Engineer: The target is a polymer-forming cytoskeletal protein from Spirochaetota, possibly just one domain of it: MKEEKMSITNLEQDVLFKGKLKFKDTILSVKGKIEGVVESQNGKVIVENEGSIEGMMKSEVFENHGLFKGDAEIYKDCTLFSGSKIDGKIKVKSIMVEKGAVLNGTCQMEK

The starting binder is an antibody Fv: VH: QVQLQESGPGLVAPSQSLSITCTVSGFSLTSFGVNWVRQPPGKGLEWLGMINKTGETDYNSALKSRLSISKDNSKSQVFLKMNSLHTDDTARYYCARRSSRGTDYWGQGTTVTVSS VL: DIVLTQSPASLSASVGETVTITCRASGNINNQLAWYQQKQGKSPQLLVYYASILADGVPSRFSGSGSGTQYSLKINSLQPDDFGSYYCQHYSSPLTFGGGTKLEIK

Computed backbone of the complex, before any changes:
Amino acid sequence: MKEEKMSITNLEQDVLFKGKLKFKDTILSVKGKIEGVVESQNGKVIVENEGSIEGMMKSEVFENHGLFKGDAEIYKDCTLFSGSKIDGKIKVKSIMVEKGAVLNGTCQMEK
Amino acid sequence: QVQLQESGPGLVAPSQSLSITCTVSGFSLTSFGVNWVRQPPGKGLEWLGMINKTGETDYNSALKSRLSISKDNSKSQVFLKMNSLHTDDTARYYCARRSSRGTDYWGQGTTVTVSS
Amino acid sequence: DIVLTQSPASLSASVGETVTITCRASGNINNQLAWYQQKQGKSPQLLVYYASILADGVPSRFSGSGSGTQYSLKINSLQPDDFGSYYCQHYSSPLTFGGGTKLEIK
Repeated sequence: MKEEKMSITNLEQDVLFKGKLKFKDTILSVKGKIEGVVESQNGKVIVENEGSIEGMMKSEVFENHGLFKGDAEIYKDCTLFSGSKIDGKIKVKSIMVEKGAVLNGTCQMEK
Repeated sequence: QVQLQESGPGLVAPSQSLSITCTVSGFSLTSFGVNWVRQPPGKGLEWLGMINKTGETDYNSALKSRLSISKDNSKSQVFLKMNSLHTDDTARYYCARRSSRGTDYWGQGTTVTVSS
Repeated sequence: DIVLTQSPASLSASVGETVTITCRASGNINNQLAWYQQKQGKSPQLLVYYASILADGVPSRFSGSGSGTQYSLKINSLQPDDFGSYYCQHYSSPLTFGGGTKLEIK
């Protein structure tokens, strides 16, 4: 078994980012707001309690504690934490939904 | 700057109810949830339940019938109630902030002894 | 529900030694794992989140690792202040803690 050191890129709460953000295989933590496109093949996206993403997102892993609006494609694991909200469409291989999470839209399972 | 503080009764008789208030500062209860955790003397941590930022609750299934968690956002207070106490409920009771990083800030805890 | 099994339940070590504490989950928890330190008479404090990221202010002699069902906390060059209890936690619902590891001075 190989162990990888994880690194994390933080968008702090006072940040508004508009555009396209790409990364490969690290963690993106969003406390602020992203409007646009977030794209990663092997990375993790975390929307924090105070954070949001509006637009399109692709990643291997998605953990939502805040607000996501738009379309997402998650290649492995998606977790919707209690108090979080998704407005839109998600495509996922595996999903865990905590009590108190809200999905307002559609969830399409892929195999 | 983030702080949580528990206030409870100290000593409670068996079969009575326990009420603990958690007062928070440095964050809003509309932005973060709160976990309740207890620790019997000399033993490990046991999650009791939580209330999220929107007011939804979830509980440890073994204790669910006896627990109630509520909050008052405007007073920055979270409330734990436990009914039908047993001596085994003797523990230190913590409230702690729920975040994407797990449980990132903890109160000092308050000791509750259940004894006749 | 996910069960977390910590080992060892206790261990004794000397200042300057390196120790490793393990946490095994009954199912895949996808690195949704935190580690806490609890010094005697004090509240727990967050050490590690996302399995491997150090919380702010935690010395770099602490490190977390693992994936899937197998996780570890390593403490290099033990200091007197490191003795106490350590807990792992799966922070997705329902939240569960490991049984704890008591680290005592030899």

Where do they meet?

Analyst: The heavy-chain loops face target loops around E48 to E50, H65, S82, G83 and E98 to G100. The light chain mostly covers strand residues, including I46, E63 and T79, along with nearby F81. Numbering is sequential along each chain. Every structure and binding effect here is computed, with nothing measured. Each variant is compared with the reference, the best design so far.

Engineer: What does heavy-chain S100Y do?

Analyst: It is predicted to bind worse. This CDR-H3 serine hydrogen-bonds to target E48 and rests against H65. Tyrosine keeps both, reaches I46 and adds a backbone hydrogen bond to N49. Light-chain Y50 loses target I46, so the ring may be displacing a neighbour.

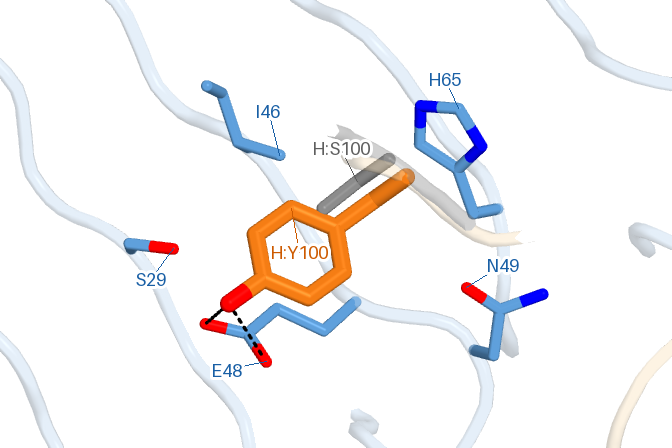
Heavy-chain S100Y near target I46, E48, N49 and H65, with the old side chain gray, the new one orange and target residues blue. In every panel, a dashed line is a polar contact in that particular model; some don't hold up in repeat predictions, and the text doesn't count them.

Engineer: And heavy-chain S99I, next door?

Analyst: That ranks far worse. Serine only grazes target N49 and H65, and isoleucine grazes just N49. Heavy-chain R101 gains a salt bridge to target E48, but contacts with target G83, K99 and F81 disappear elsewhere. The branched side chain may shift CDR-H3 and unsettle adjacent loops.

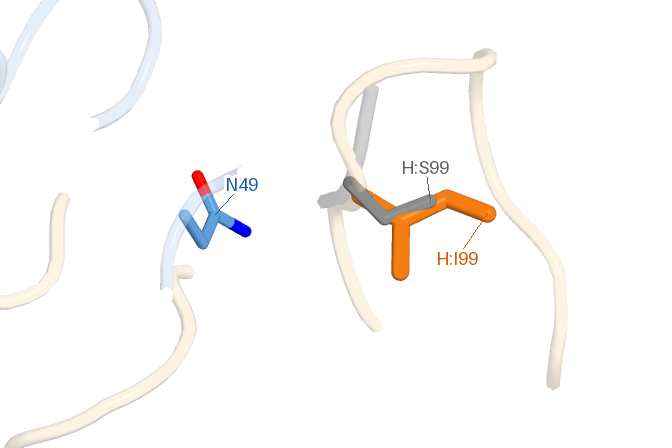
Heavy-chain S99I beside target N49.

Engineer: How about light-chain Q32K?

Analyst: It comes out behind in the prediction. The CDR-L1 glutamine hydrogen-bonds to target E63 and T79. Lysine forms a salt bridge with E63, keeps the T79 bond and touches F81. Perhaps that pairing cannot repay the cost of stripping water from the charge.

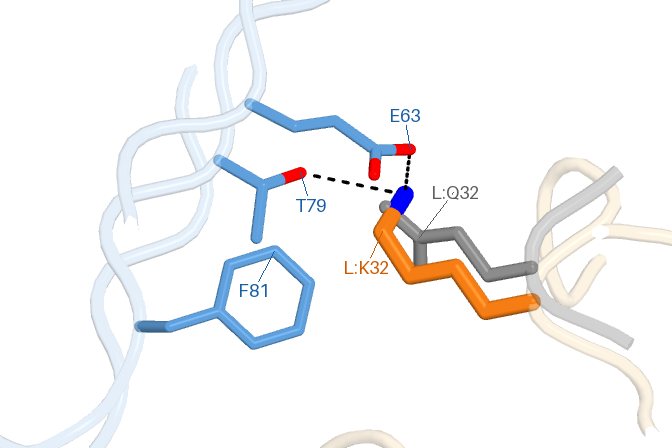
Light-chain Q32K with target E63, T79 and F81.

Engineer: What happens with heavy-chain S31F?

Analyst: This swap is predicted to be advantageous and becomes the reference. The CDR-H1 serine hardly reaches target N49, whereas phenylalanine lies against E50, plausibly covering the glutamate's nonpolar stem. Light-chain N30 loses its contact with target D77.

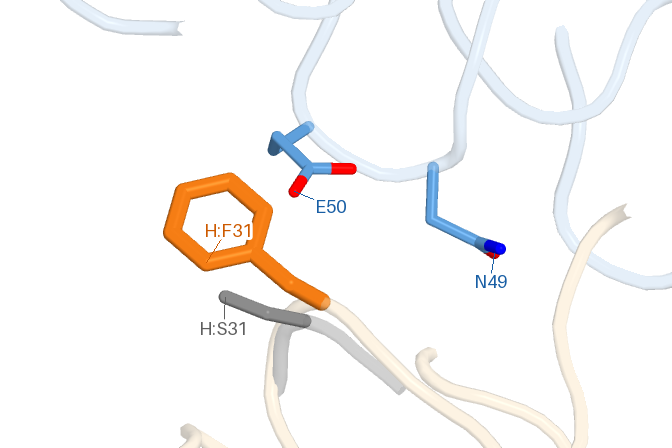
Heavy-chain S31F beside target N49 and E50.

Engineer: What about heavy-chain T54D?

Analyst: It ranks worse. Both residues merely brush target G83 from CDR-H2, and new hydrogen bonds appear elsewhere, to target N49 and G83. The contacts don't explain the decline.

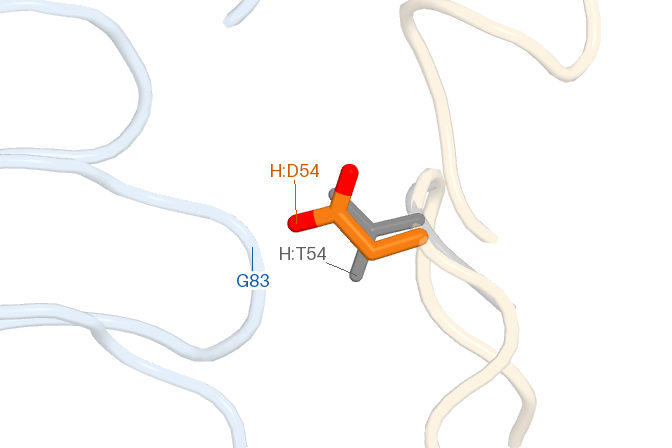
Heavy-chain T54D near target G83.

Engineer: And light-chain Y50F?

Analyst: The variant is predicted to bind worse. In the reference this CDR-L2 tyrosine sits against target I46, and phenylalanine touches both I46 and I8. Heavy-chain D58 loses target K99, while CDR-H3 gains contacts. The hydroxyl may matter, though it has no clear partner here.

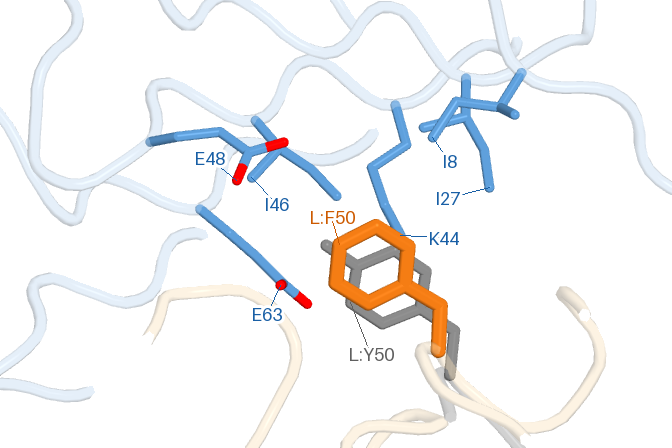
Light-chain Y50F among target I8, I27, K44, I46, E48 and E63.

Engineer: How does heavy-chain N52Y fare?

Analyst: It falls far behind in the prediction. Asparagine hydrogen-bonds to target S82 and fits against S82 and G83. Tyrosine reaches target E98 but gives up that bond and G83. Heavy-chain K53 and E56 also lose their hold on target N49 and G100, respectively, suggesting the ring is too bulky for this turn.

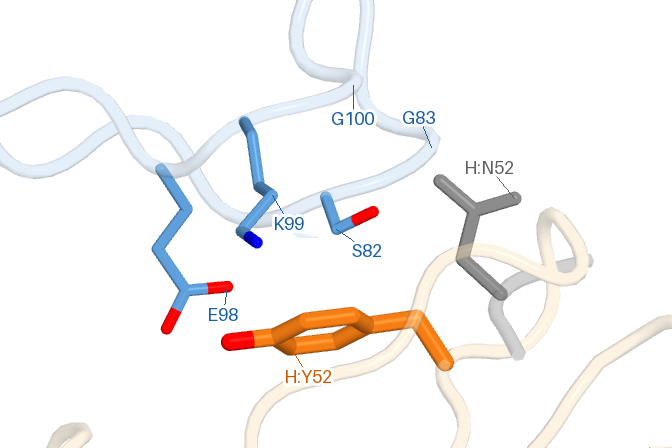
Heavy-chain N52Y with target S82, G83, E98, K99 and G100.

Engineer: What about heavy-chain D58W+S100R with light-chain Y91F?

Analyst: Together they rank far worse. In the reference, heavy-chain D58 touches target K99, heavy-chain S100 bonds to target E48, and light-chain Y91 skims target F81 and E98. The variant has no reliably predicted placement, so its contacts can't be read and no single swap can be blamed.

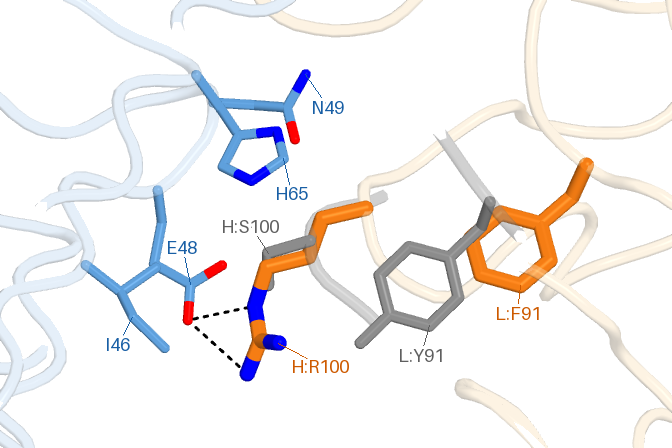
Heavy-chain S100R and light-chain Y91F, shown with target I46, E48, N49 and H65.

Engineer: And heavy-chain N52Q+T57A with light-chain S92N?

Analyst: The combination is predicted to be damaging. The longer glutamine trades the hydrogen bond to target S82 for one to the K99 backbone. Alanine loses threonine's backbone bond to K99, and light-chain N92 lacks the bond its serine makes to target E98 in the reference. Any of these losses could contribute.

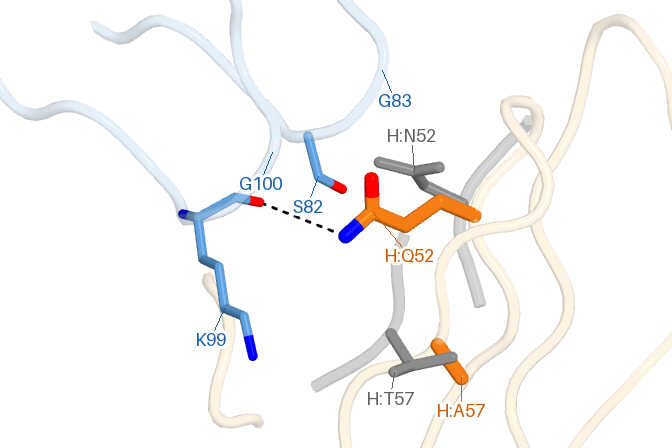
Heavy-chain N52Q+T57A near target S82, G83, K99 and G100.

Engineer: What does light-chain Q32F give?

Analyst: It is predicted to bind better and joins heavy-chain S31F in the reference. Glutamine's hydrogen bonds to target E63 and T79 give way to a ring lying against E63, T79 and F81. Lysine reaches those same residues, so a flat, uncharged surface is probably what suits this patch.

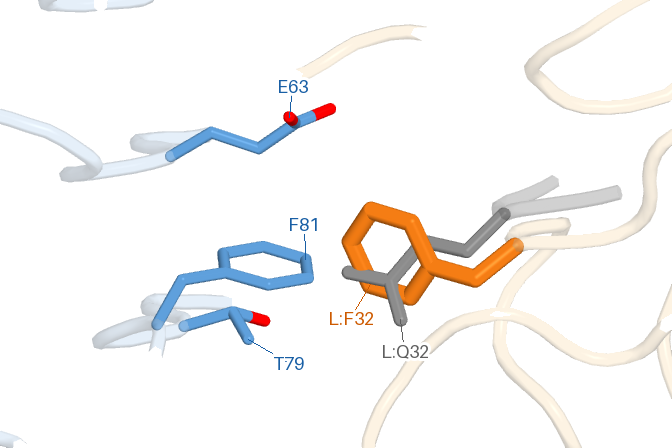
Light-chain Q32F against target E63, T79 and F81.

Engineer: How about heavy-chain E56F+D58T with light-chain S93L?

Analyst: This set comes out ahead in the prediction, and all three swaps carry forward. Heavy-chain F56 covers target K99 as well as the G100 that glutamate touches, while heavy-chain T58 withdraws from K99. Light-chain L93 retains serine's packing and backbone bond to target E98. Heavy-chain T57 loses its bond to target K99, but heavy-chain K64 no longer sits near that like charge. Added nonpolar cover may help, though the credit can't be divided.

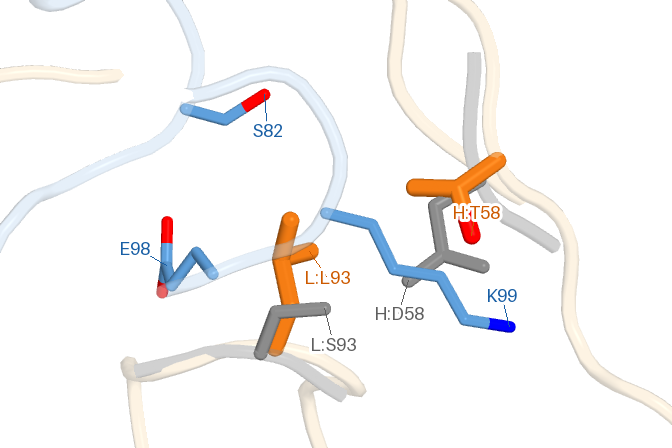
Light-chain S93L and heavy-chain D58T near target S82, E98 and K99.

Engineer: And heavy-chain F56S+R98T with light-chain L93H?

Analyst: The predicted binding is far worse. Serine abandons the ring's packing on target K99 and G100, and threonine removes arginine's salt bridge to target E98. Histidine keeps leucine's contacts with E98. That points toward the heavy-chain swaps, although neither is isolated.

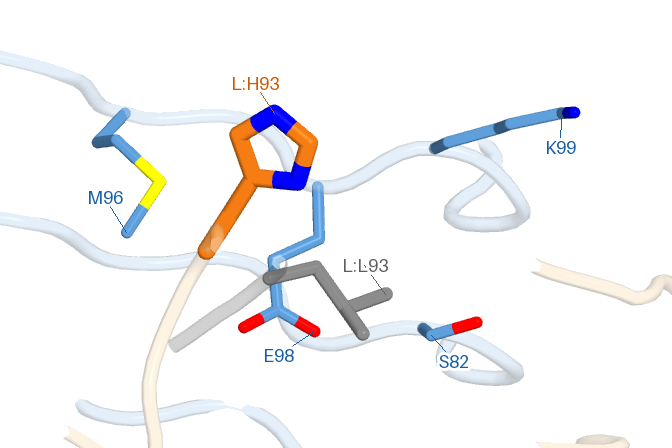
Light-chain L93H with target S82, M96, E98 and K99.

Engineer: What of heavy-chain F31D+N52D with light-chain Y50I?

Analyst: That variant ranks worse. Heavy-chain D31 loses the packing on target E50 and puts a negative charge near it. Heavy-chain D52 keeps the bond to target S82 and adds one to the G83 backbone. Light-chain Y50 now rests on target M6 and K44, whereas isoleucine makes only faint contacts. Losing either ring could be responsible.

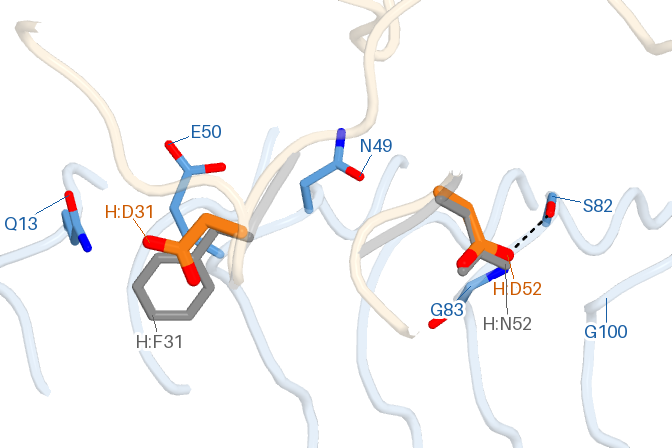
Heavy-chain N52D+F31D near target Q13, N49, E50, S82, G83 and G100.

Engineer: What happens with light-chain F32Y?

Analyst: It is predicted to be tolerated, ranking about level, so the reference stays. Tyrosine preserves the packing on target E63, T79 and F81 and adds hydrogen bonds to the first two. Those may simply replace bonds to water, leaving the ring as the useful part.

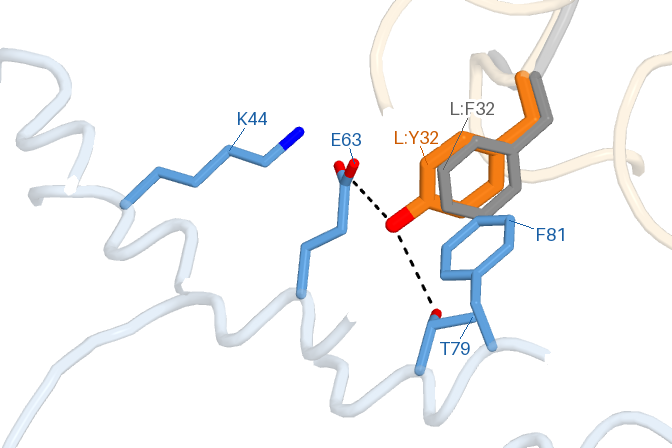
Light-chain F32Y with target K44, E63, T79 and F81.

Engineer: And heavy-chain S100H?

Analyst: The prediction is essentially unchanged, and serine stays. Histidine gives up the hydrogen bond to target E48 but lies against I46, E48 and H65, with a backbone bond to N49. The trade appears even. Tyrosine makes similar contacts yet ranks worse on the starting design, perhaps because it is larger.

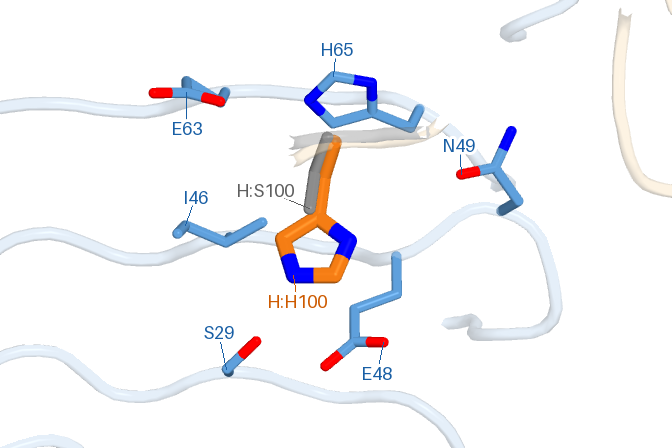
Heavy-chain S100H among target S29, I46, E48, N49, E63 and H65.

Engineer: Which design is best overall?

Analyst: It carries heavy-chain S31F+E56F+D58T and light-chain Q32F+S93L, and is predicted to bind far better than the start, with a confidently modelled interface: VH: QVQLQESGPGLVAPSQSLSITCTVSGFSLTFFGVNWVRQPPGKGLEWLGMINKTGFTTYNSALKSRLSISKDNSKSQVFLKMNSLHTDDTARYYCARRSSRGTDYWGQGTTVTVSS VL: DIVLTQSPASLSASVGETVTITCRASGNINNFLAWYQQKQGKSPQLLVYYASILADGVPSRFSGSGSGTQYSLKINSLQPDDFGSYYCQHYSLPLTFGGGTKLEIK

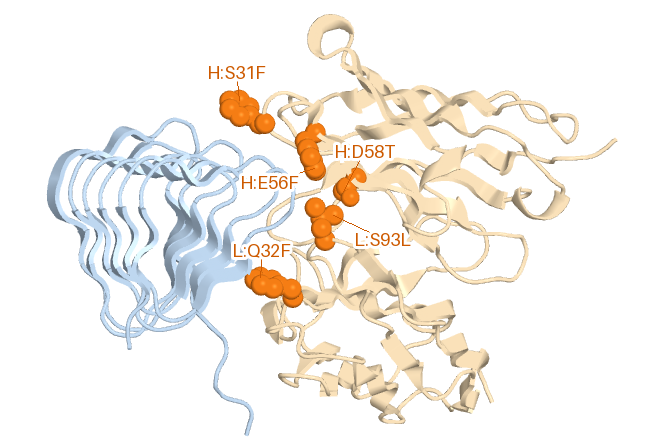
The final complex, with the target pale blue, the binder pale orange and the changed side chains as orange spheres.

Engineer: So what does this target want from a binder?

Analyst: The predictions favor aromatic cover around a set of polar anchors. That means phenylalanine at heavy-chain 31 against target E50, and phenylalanine or tyrosine at light-chain 32 over target E63, T79 and F81. Heavy-chain F56 and T58 with light-chain L93 suit target E98 to G100, though only as a group. Light-chain 50 does best as tyrosine.

The anchors retained are heavy-chain N52 to target S82, heavy-chain K53 to the target N49 and H65 backbones, and heavy-chain R98 to target E98. Heavy-chain 100 accepts serine or histidine beside target E48.

The predictions disfavor tyrosine at heavy-chain 52 or 100, isoleucine at heavy-chain 99, aspartate at heavy-chain 54 and lysine at light-chain 32. An extra hydrogen bond or salt bridge is not, by itself, a sign of better predicted binding.